Mutating a nanobody against a Dyadobacter ferric uptake regulator family protein

The target is a ferric uptake regulator family protein from Dyadobacter, possibly a single domain of it: MSIEEQILLYFDENNLRRSSKKILVAKYLTAYQTEVAAETLWIMIRQKRMNISIASVYQALKWLVDLGYATKILKGRKTLYQIKETTPLSN

The starting binder is a nanobody, numbered sequentially along its chain: QVQLVESGGGLVQAGGSLRLSCAASGFTSDRYVTWWYRQAPGKEREWVAAILTSDGSTWYADSVKGRFTISRDNAKNTVYLQMNSLKPEDTAVYYCNVAELFDDGSVKEYWGQGTQVTVSA

Modelled complex:
């Protein structure tokens, strides 16, 4: 099961409305495949003309880390994020 | 008090060059992002280029890659947009947009007043 599918399932299982901003940030973080700063993700999303605030990006990243979908990595004074690899449920 | 001062616009013939400046003052953070946007009459505002101070990374719209260069002078808190090989379709009002990033995760955004660039055939 992909990270996106796990996120959608999380919303359904907890009777929560799906957050398009959280899903969007997860997609971009997944596409990066490596560690990345929140600001870099925000710039990448904005250059596609998608309206998202940097505050929403920070909130989405915190949420992904809190739920265990992503890792927060500290390198000196830089804070980076990386999506976790997960085993598909059917495997 | 934060101020953004844009300069460098004007009239130029096709094939010519201009350099736009966005000078920032009054920031209390050393981390910020500067974008250049442009808006031609009757069109939506479009992104042109971006630079991030924390690592110096730059990004460009496909329509300007290889012709425009964004750079910064950290000592002057000034971001430049060097525009070479200008075309009539580059005619627009160019806007500087700055996001000041704070350690507590808050952001303040500022827009310049815009500077006209006109490229004659």
């Amino acid at each position: 099961m992909s990270i996106e599918e796990q996120i959608l399932l999380y919303f359904d299982e907890n009777n929560l409305r799906r957050s398009s901003k959280k899903i969007l940030v997860a997609k971009y973080l997944t596409a990066y495949q490596t560690e990345v700063a929140a600001e870099t993700l925000w710039i990448m999303i904005r250059q596609k003309r998608m309206n998202i605030s940097i505050a929403s990006v920070y909130q989405a990243l915190k949420w992904l880390v809190d739920l265990g979908y992503a890792t927060k990595i500290l390198k000196g004074r830089k804070t980076l994020y990386q999506i976790k690899e997960t085993t598909p449920l059917s495997n | 008090q934060v101020q953004l001062v844009e300069s460098g616009g004007g009239l130029v013939q096709a094939g010519g060059s201009l350099r736009l400046s966005c000078a920032a003052s009054g920031f209390t953070s050393d981390r910020y992002v500067t974008w250049w946007y442009r808006q031609a009459p009757g069109k939506e505002r479009e992104w042109v280029a971006a630079i991030l101070t924390s690592d110096g990374s730059t990004w460009y719209a496909d329509s300007v890659k290889g012709r425009f260069t964004i750079s910064r002078d950290n000592a002057k808190n000034t971001v430049y947009l060097q525009m070479n090989s200008l075309k009539p379709e580059d005619t627009a009002v160019y806007y500087c947009n700055v996001a000041e990033l704070f350690d507590d995760g808050s952001v303040k955004e500022y827009w310049g007043q815009g500077t006209q660039v006109t490229v004659s055939a």

The site is a mostly helical surface spanning target residues Glu39 to Gln59, with Arg77 and Thr79 nearby. Every structure here is a prediction, and every binding outcome is inferred from those structures without any measurement. Each mutant is built on and compared with the baseline, the best design so far. The first baseline is the starting nanobody, which the model cannot place reliably on the target.

Mutant 1. Tyrosine in place of Trp35 (CDR1), with methionine in place of Glu109 (CDR3), is predicted to diminish binding. Neither parent nor mutant has a dependable pose, so contacts cannot say what the smaller ring or the lost charge does. The baseline stands.

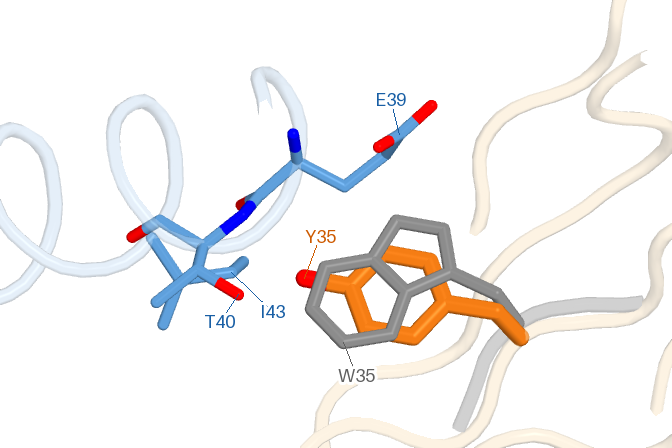
Tyrosine in place of Trp35 near target Glu39, Thr40 and Ile43, with the old binder laid onto the new pose, the old side chain gray, the new one orange and target residues blue. Throughout, dashed lines are the polar contacts of just the one model drawn; the description keeps to bonds found in a majority of the models.

Mutant 2. With tyrosine in place of Asn97 and isoleucine in place of Val107, both in CDR3, computed binding goes down. Both side chains grow, but the placement is still too uncertain to suggest a cause. Neither mutation is kept.

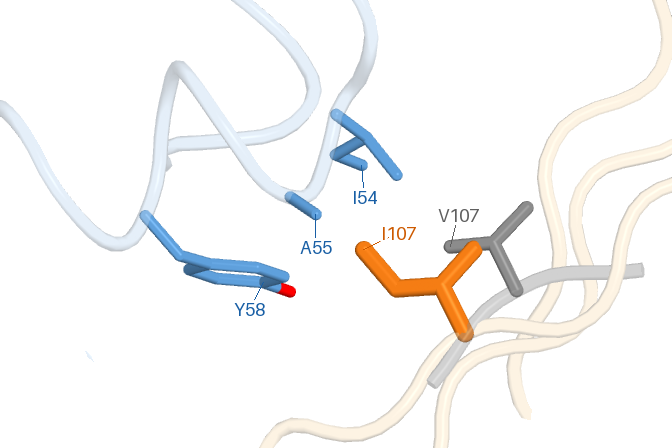
Isoleucine in place of Val107, with target Ile54, Ala55 and Tyr58.

Mutant 3. Tyrosine in place of Leu101 and alanine in place of Val107, both in CDR3, are predicted to boost binding. A credible pose appears, with Tyr101 resting against target Glu39 and Ile54 while Ala107 grazes Ile54. The ring offers a broad packing face, and the small alanine may let the loop come closer, though their contributions cannot be separated. This becomes the baseline.

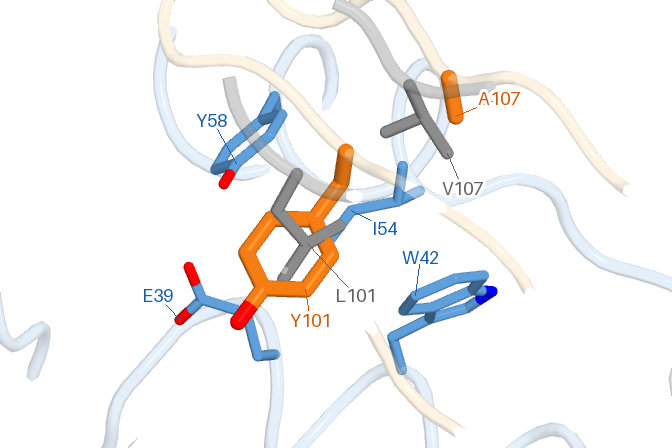
Tyrosine in place of Leu101 and alanine in place of Val107, with target Glu39, Trp42, Ile54 and Tyr58.

Mutant 4. For serine in place of Trp35 (CDR1) and proline in place of Gly105 (CDR3), the predicted effect is positive. Trp35 lies against target Trp42 and Arg46, whereas serine makes no lasting contact. Gly105 only skims target Ile54, Ala55 and Tyr58, while proline sits firmly on Tyr58 and Gln59.

Binder Ala50, Trp59 and Ala99 gain packing on target Ile43, Met44 and Ile54, respectively. Binder Arg31 loses its salt bridge to Glu39, and binder Asn97 its hydrogen bond to Arg46. Less bulk and a stiffer loop may together seat the nanobody better on the hydrophobic surface. Both mutations join the baseline.

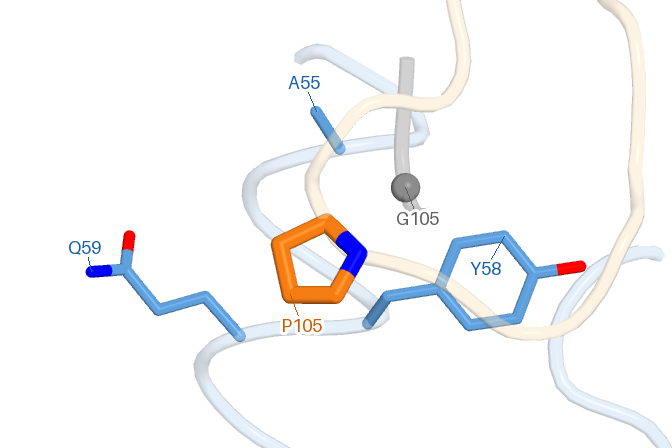
Proline in place of Gly105, with target Ala55, Tyr58 and Gln59.

Mutant 5. Leucine in place of Glu100 and glutamine in place of Glu109, both in CDR3, make binding much less likely, by the model. The pose becomes unreliable. In the baseline, Glu100 only brushes target Ile54, but Glu109 packs against target Trp42 and forms a salt bridge with Arg46. Glutamine keeps the shape without the charge, so that bridge is a plausible loss, though the leucine may also matter. The mutant is dropped.

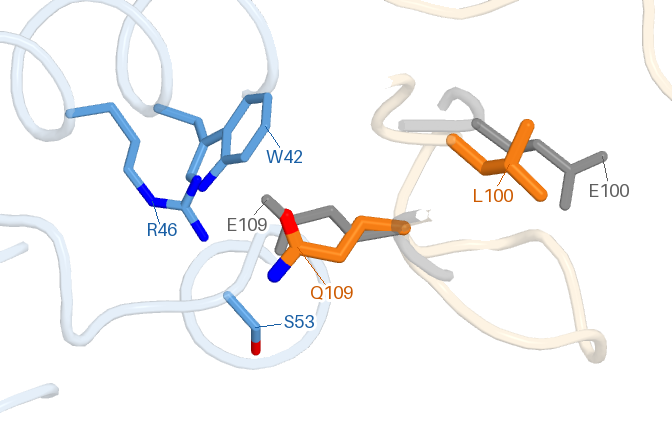
Glutamine in place of Glu109 and leucine in place of Glu100, laid onto the baseline pose near target Trp42, Arg46 and Ser53.

Mutant 6. Methionine in place of Tyr101 and valine in place of Asp103, both in CDR3, are predicted to destabilize the complex. Methionine keeps the tyrosine's contact with target Glu39 and also reaches Ile54 and Tyr58. Asp103 packs on target Tyr58 and Thr79, pairs with Lys72, and hydrogen-bonds to Tyr81 and, through backbone, to Tyr58. Valine holds none of these, and binder Ala99 and Pro105 lose their packing too. The aspartate may help position the loop, and the baseline retains both residues.

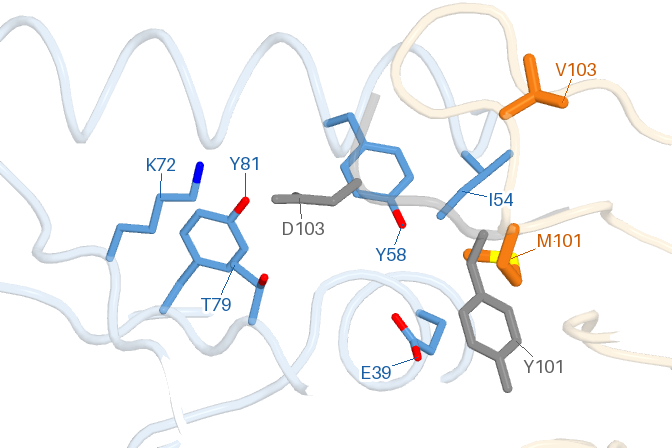
Methionine in place of Tyr101 and valine in place of Asp103, with target Glu39, Ile54, Tyr58, Lys72, Thr79 and Tyr81.

Mutant 7. Computed binding goes down sharply with phenylalanine in place of Leu52 (CDR2) and tyrosine in place of Glu109 (CDR3). No trustworthy pose remains. Leu52 ordinarily packs on target Ile43, which another hydrophobic residue could do, but tyrosine cannot supply the glutamate's charge opposite target Arg46. That echoes mutant 5 without isolating the cause. The baseline is unchanged.

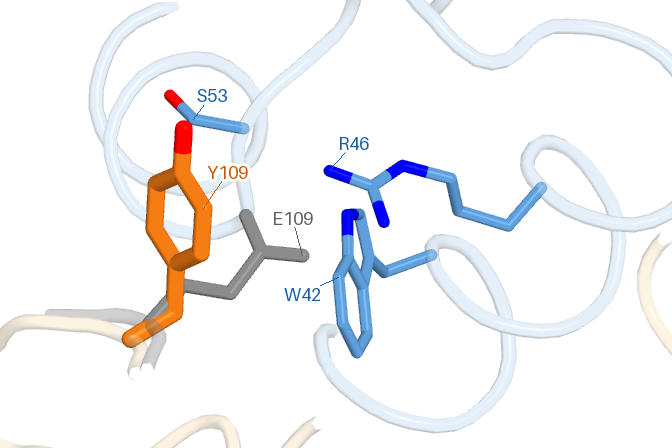
Tyrosine in place of Glu109, laid onto the baseline pose near target Trp42, Arg46 and Ser53.

Mutant 8. Alanine in place of Val33 (CDR1), with isoleucine in place of Pro105 (CDR3), has a strongly negative predicted effect. Valine covers target Trp42 and Ile43, while the shorter alanine just reaches Ile43. Isoleucine gives up the proline's seat on target Tyr58 and Gln59 for a glancing touch on Ala55. Binder Asp103 also lets go of Lys72 and Tyr81. Gains elsewhere, including a restored salt bridge from binder Arg31 to Glu39, apparently do not compensate. Neither mutation is kept.

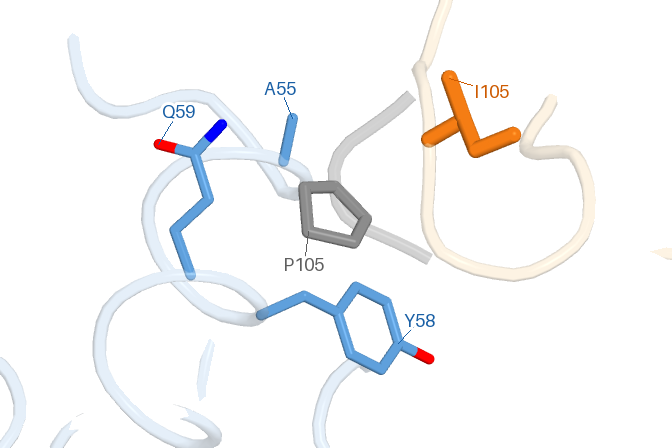
Isoleucine in place of Pro105, with target Ala55, Tyr58 and Gln59.

Mutant 9. With arginine in place of Tyr32 (CDR1) and phenylalanine in place of Leu52 (CDR2), the nanobody is more likely to bind, by the model. Neither residue at 32 holds steady contact with the target, so any role there is unexplained. Phenylalanine keeps the leucine's contact with target Ile43 and extends to Glu39. Binder Trp59 gains packing on Thr40, and binder Ala107 on Ile54.

Binder Asp103 gives up its packing on Tyr58 and its links to Lys72 and Tyr81, and now lies near the like-charged Glu39. The broader packing may outweigh these costs. The result also suggests that Tyr109 was the larger liability in mutant 7. This is the new baseline.

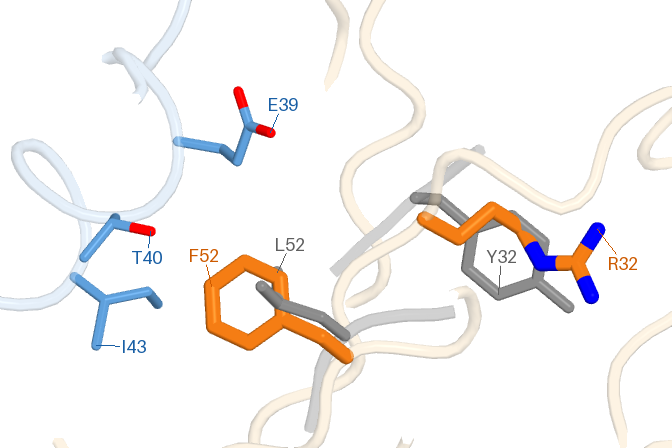
Phenylalanine in place of Leu52 and arginine in place of Tyr32, with target Glu39, Thr40 and Ile43.

Mutant 10. Histidine in place of Phe52 (CDR2) and phenylalanine in place of Lys108 (CDR3) are predicted to diminish binding greatly. Position 108 only grazes target Ile54 with either residue. Histidine adds a hydrogen bond to target Glu39, as does binder Tyr101, but abandons Ile43, and binder Val33 leaves Trp42. Polar bonds seem a poor exchange for this hydrophobic cover. The baseline stays.

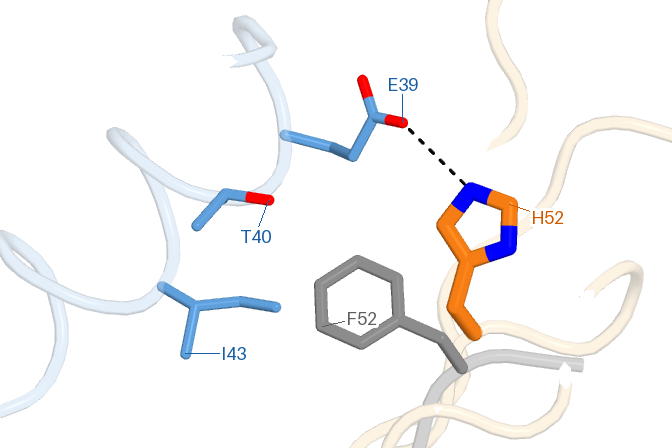
Histidine in place of Phe52, with target Glu39, Thr40 and Ile43.

Mutant 11. Methionine in place of both Asn97 and Asp103, in CDR3, sends computed binding far down. The model can no longer settle on a pose. In the baseline, Asn97 lightly touches target Trp42, and Asp103 hydrogen-bonds to target Thr79. Methionine removes the charge near Glu39 but is a poor hydrogen-bonding partner, and either mutation could be responsible. Both are discarded.

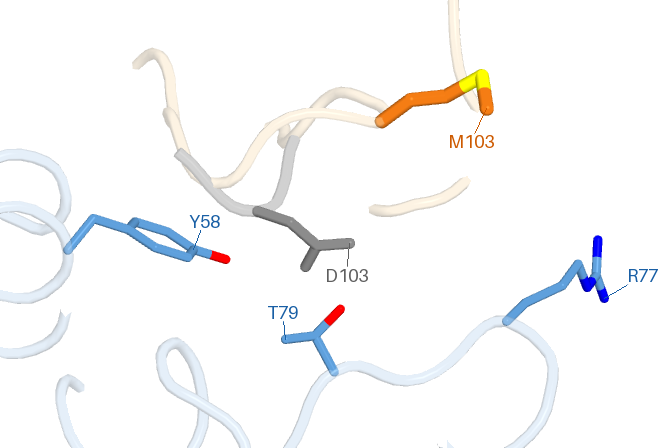
Methionine in place of Asp103, laid onto the baseline pose near target Tyr58, Arg77 and Thr79.

Mutant 12. Histidine in place of Tyr101, with methionine in place of Ala107, both in CDR3, is predicted to destabilize the complex severely. The placement turns uncertain. In the baseline, both positions press on target Ile54 and Tyr58, and Tyr101 also meets Glu39. Histidine offers less hydrophobic surface, while methionine may overfill a space that suits a methyl group. The baseline holds.

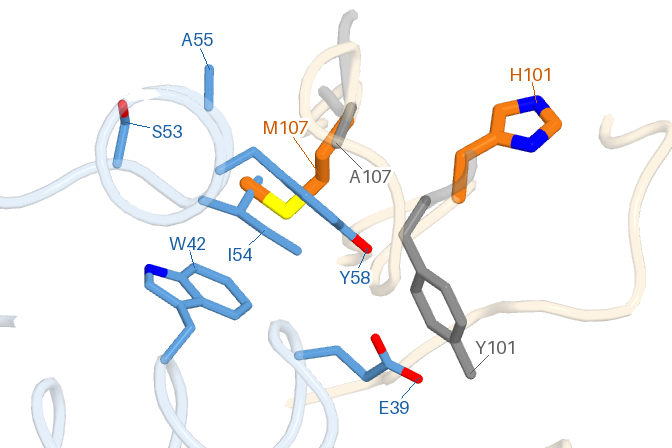
Methionine in place of Ala107 and histidine in place of Tyr101, laid onto the baseline pose near target Glu39, Ile54 and Tyr58.

Mutant 13. For proline in place of Ala99 and arginine in place of Tyr101, both in CDR3, the predicted effect is strongly negative. There is no reliable pose to inspect. Ala99 normally nestles against target Trp42 and Ile54, and proline may distort the backbone there. Arginine could in principle pair with target Glu39, but would bring a charge against Ile54. Neither is carried forward.

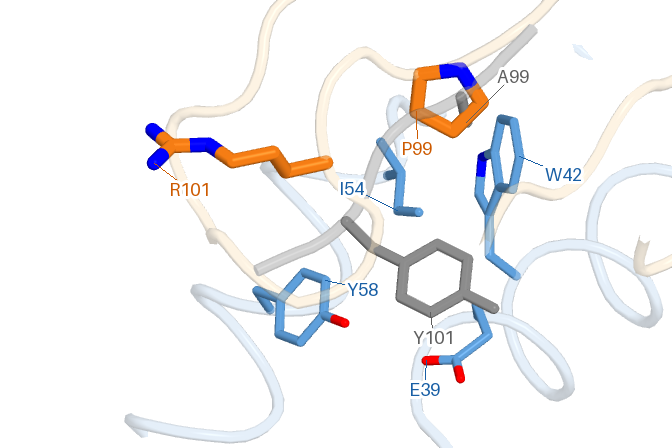
Arginine in place of Tyr101 and proline in place of Ala99, laid onto the baseline pose near target Glu39, Trp42, Ile54 and Tyr58.

Mutant 14. Isoleucine in place of Val33 (CDR1) and threonine in place of Asp103 (CDR3) leave the nanobody far less likely to bind, by the model. Isoleucine keeps the valine's contacts with target Trp42 and Ile43 and adds Glu39. Threonine, although polar, does not maintain the bond to target Thr79. Binder Ala107 comes off Ile54, and framework Arg45 off target Met50. A shifted CDR3 or crowding at 33 could explain this. The baseline remains.

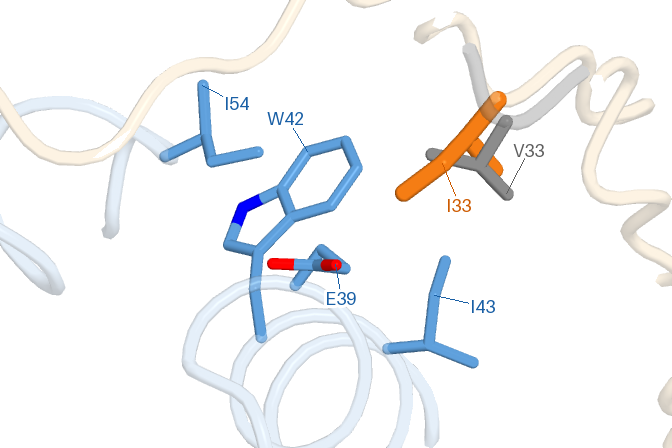
Isoleucine in place of Val33, with target Glu39, Trp42, Ile43 and Ile54.

Mutant 15. Computed binding goes down steeply with lysine in place of Tyr101 and glutamate in place of Ala107, both in CDR3. The pose is no longer credible. Two charged side chains replace the residues covering target Ile54 and Tyr58, where shedding their surrounding water would probably be costly. The mutant is set aside.

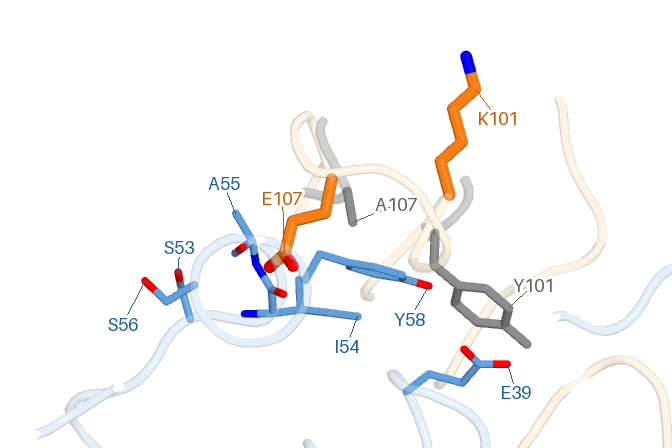
Glutamate in place of Ala107 and lysine in place of Tyr101, laid onto the baseline pose near target Glu39, Ile54 and Tyr58.

Mutant 16. Histidine in place of Phe52 (CDR2), with serine in place of Pro105 (CDR3), is predicted to diminish binding markedly. Histidine again trades target Ile43 for a hydrogen bond to Glu39. Serine leaves target Tyr58 and Gln59 without the proline's packing, and binder Asp103 loses Thr79. A new salt bridge from binder Asp104 to target Lys72 seems insufficient to make up for this. The baseline is kept.

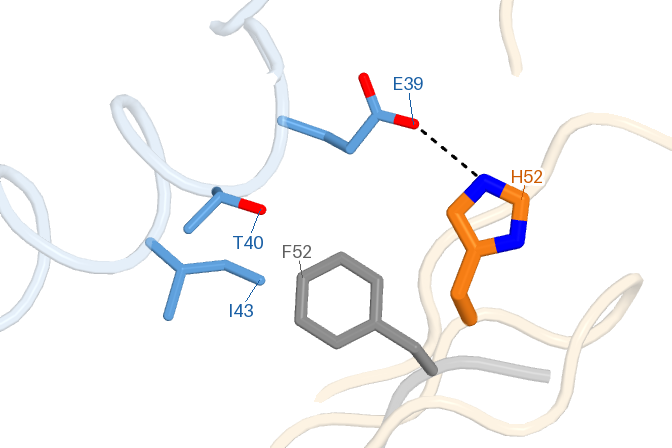
Histidine in place of Phe52, shown beside target Glu39, Thr40 and Ile43.

Mutant 17. Leucine in place of both Phe52 (CDR2) and Asp103 (CDR3) has a large negative predicted effect. Leu52 only brushes target Glu39 and Ile43, where the ring packs, and Leu103 skims target Thr79 without the hydrogen bond. Binder Trp47, Trp59 and Pro105 lose their hold on Ile43, Thr40 and Tyr58, respectively, which suggests loosening across the interface. Both mutations are dropped.

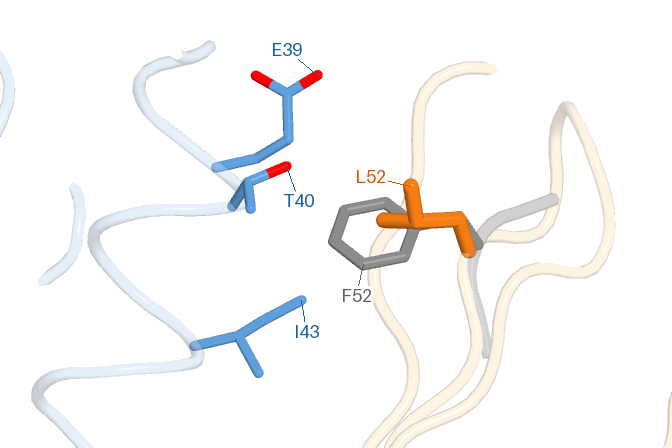
Leucine in place of Phe52, with target Glu39, Thr40 and Ile43.

Mutant 18. Methionine in place of both Ser35 (CDR1) and Trp59 (CDR2) is predicted to destabilize the complex substantially. Met35 packs on target Trp42, where serine only grazes Ile43. Met59 keeps Ile43 but cannot span target Thr40 and Met44 as the broad tryptophan does. Framework Tyr37 and Arg45 lose packing on target Arg46 and Met50, perhaps because the bulk at 35 holds them away. The baseline stands.

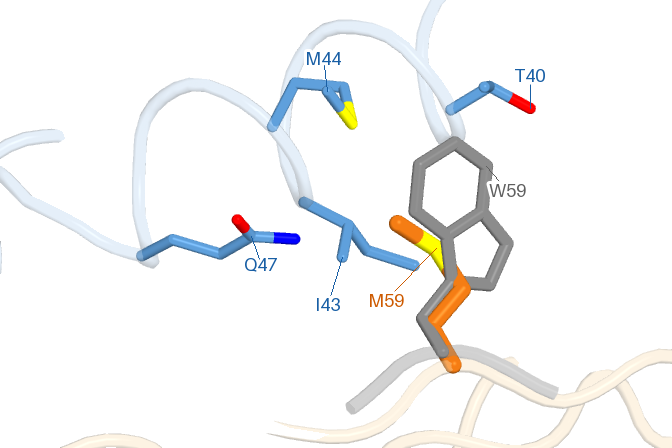
Methionine in place of Trp59, with target Thr40, Ile43, Met44 and Gln47.

Mutant 19. With tryptophan in place of Ser35 (CDR1) and valine in place of Ala107 (CDR3), binding is much less likely, by the model. Restoring these two starting residues leaves no dependable pose. Ser35 lies beside target Ile43 and Ala107 against Ile54 and Tyr58, so crowding at one or both is a reasonable inference. Neither reversion is kept.

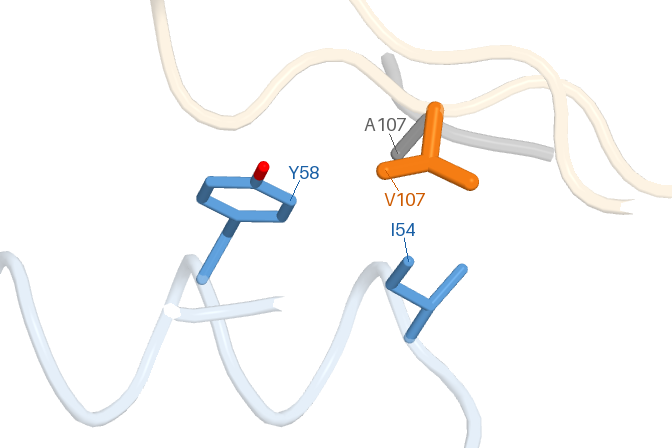
Valine in place of Ala107, laid onto the baseline pose near target Ile54 and Tyr58.

The best design overall is mutant 9, carrying Arg32, Ser35, Phe52, Tyr101, Pro105 and Ala107: QVQLVESGGGLVQAGGSLRLSCAASGFTSDRRVTSWYRQAPGKEREWVAAIFTSDGSTWYADSVKGRFTISRDNAKNTVYLQMNSLKPEDTAVYYCNVAEYFDDPSAKEYWGQGTQVTVSA

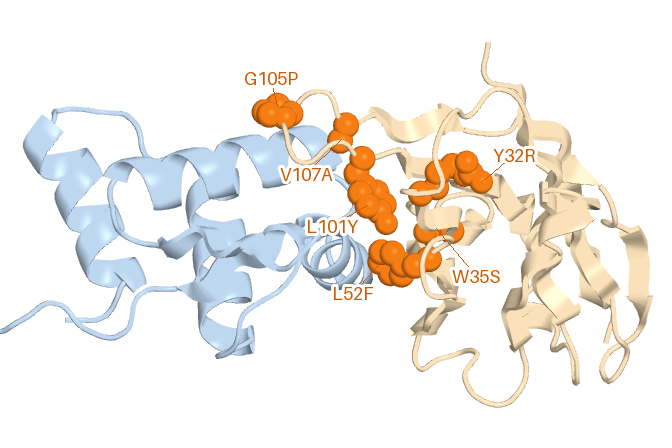
The final complex, with the target pale blue, the binder pale orange and side chains that differ from the start as orange spheres.

Its predicted binding is far better than that of the starting nanobody, although the modelled interface is only moderately confident. Every mutant changes two positions, so single-residue preferences remain inferences.

The predictions favor hydrophobic cover over two patches of the target. Around target Trp42, Ile43 and Met44, they favor valine at binder position 33, broad aromatic rings at 52 and 59, and support from Trp47 and Ala50. Around target Ile54 and Tyr58, they favor tyrosine at 101, proline at 105 and alanines at 99 and 107. Position 35 does best with a small serine. Framework Tyr37, Arg45 and Trp111 extend the interface over target Met50.

The favored polar anchors are binder Glu109 and Tyr37 at target Arg46, and binder Asp103 at target Thr79. Every mutant replacing Asp103 fares worse in the predictions, despite its closeness to target Glu39 in the final design. The predictions argue against bulk at 35 or 107, charged residues over Ile54 and Tyr58, removing the acids at 103 or 109, and giving up packing on Ile43 for a hydrogen bond to Glu39.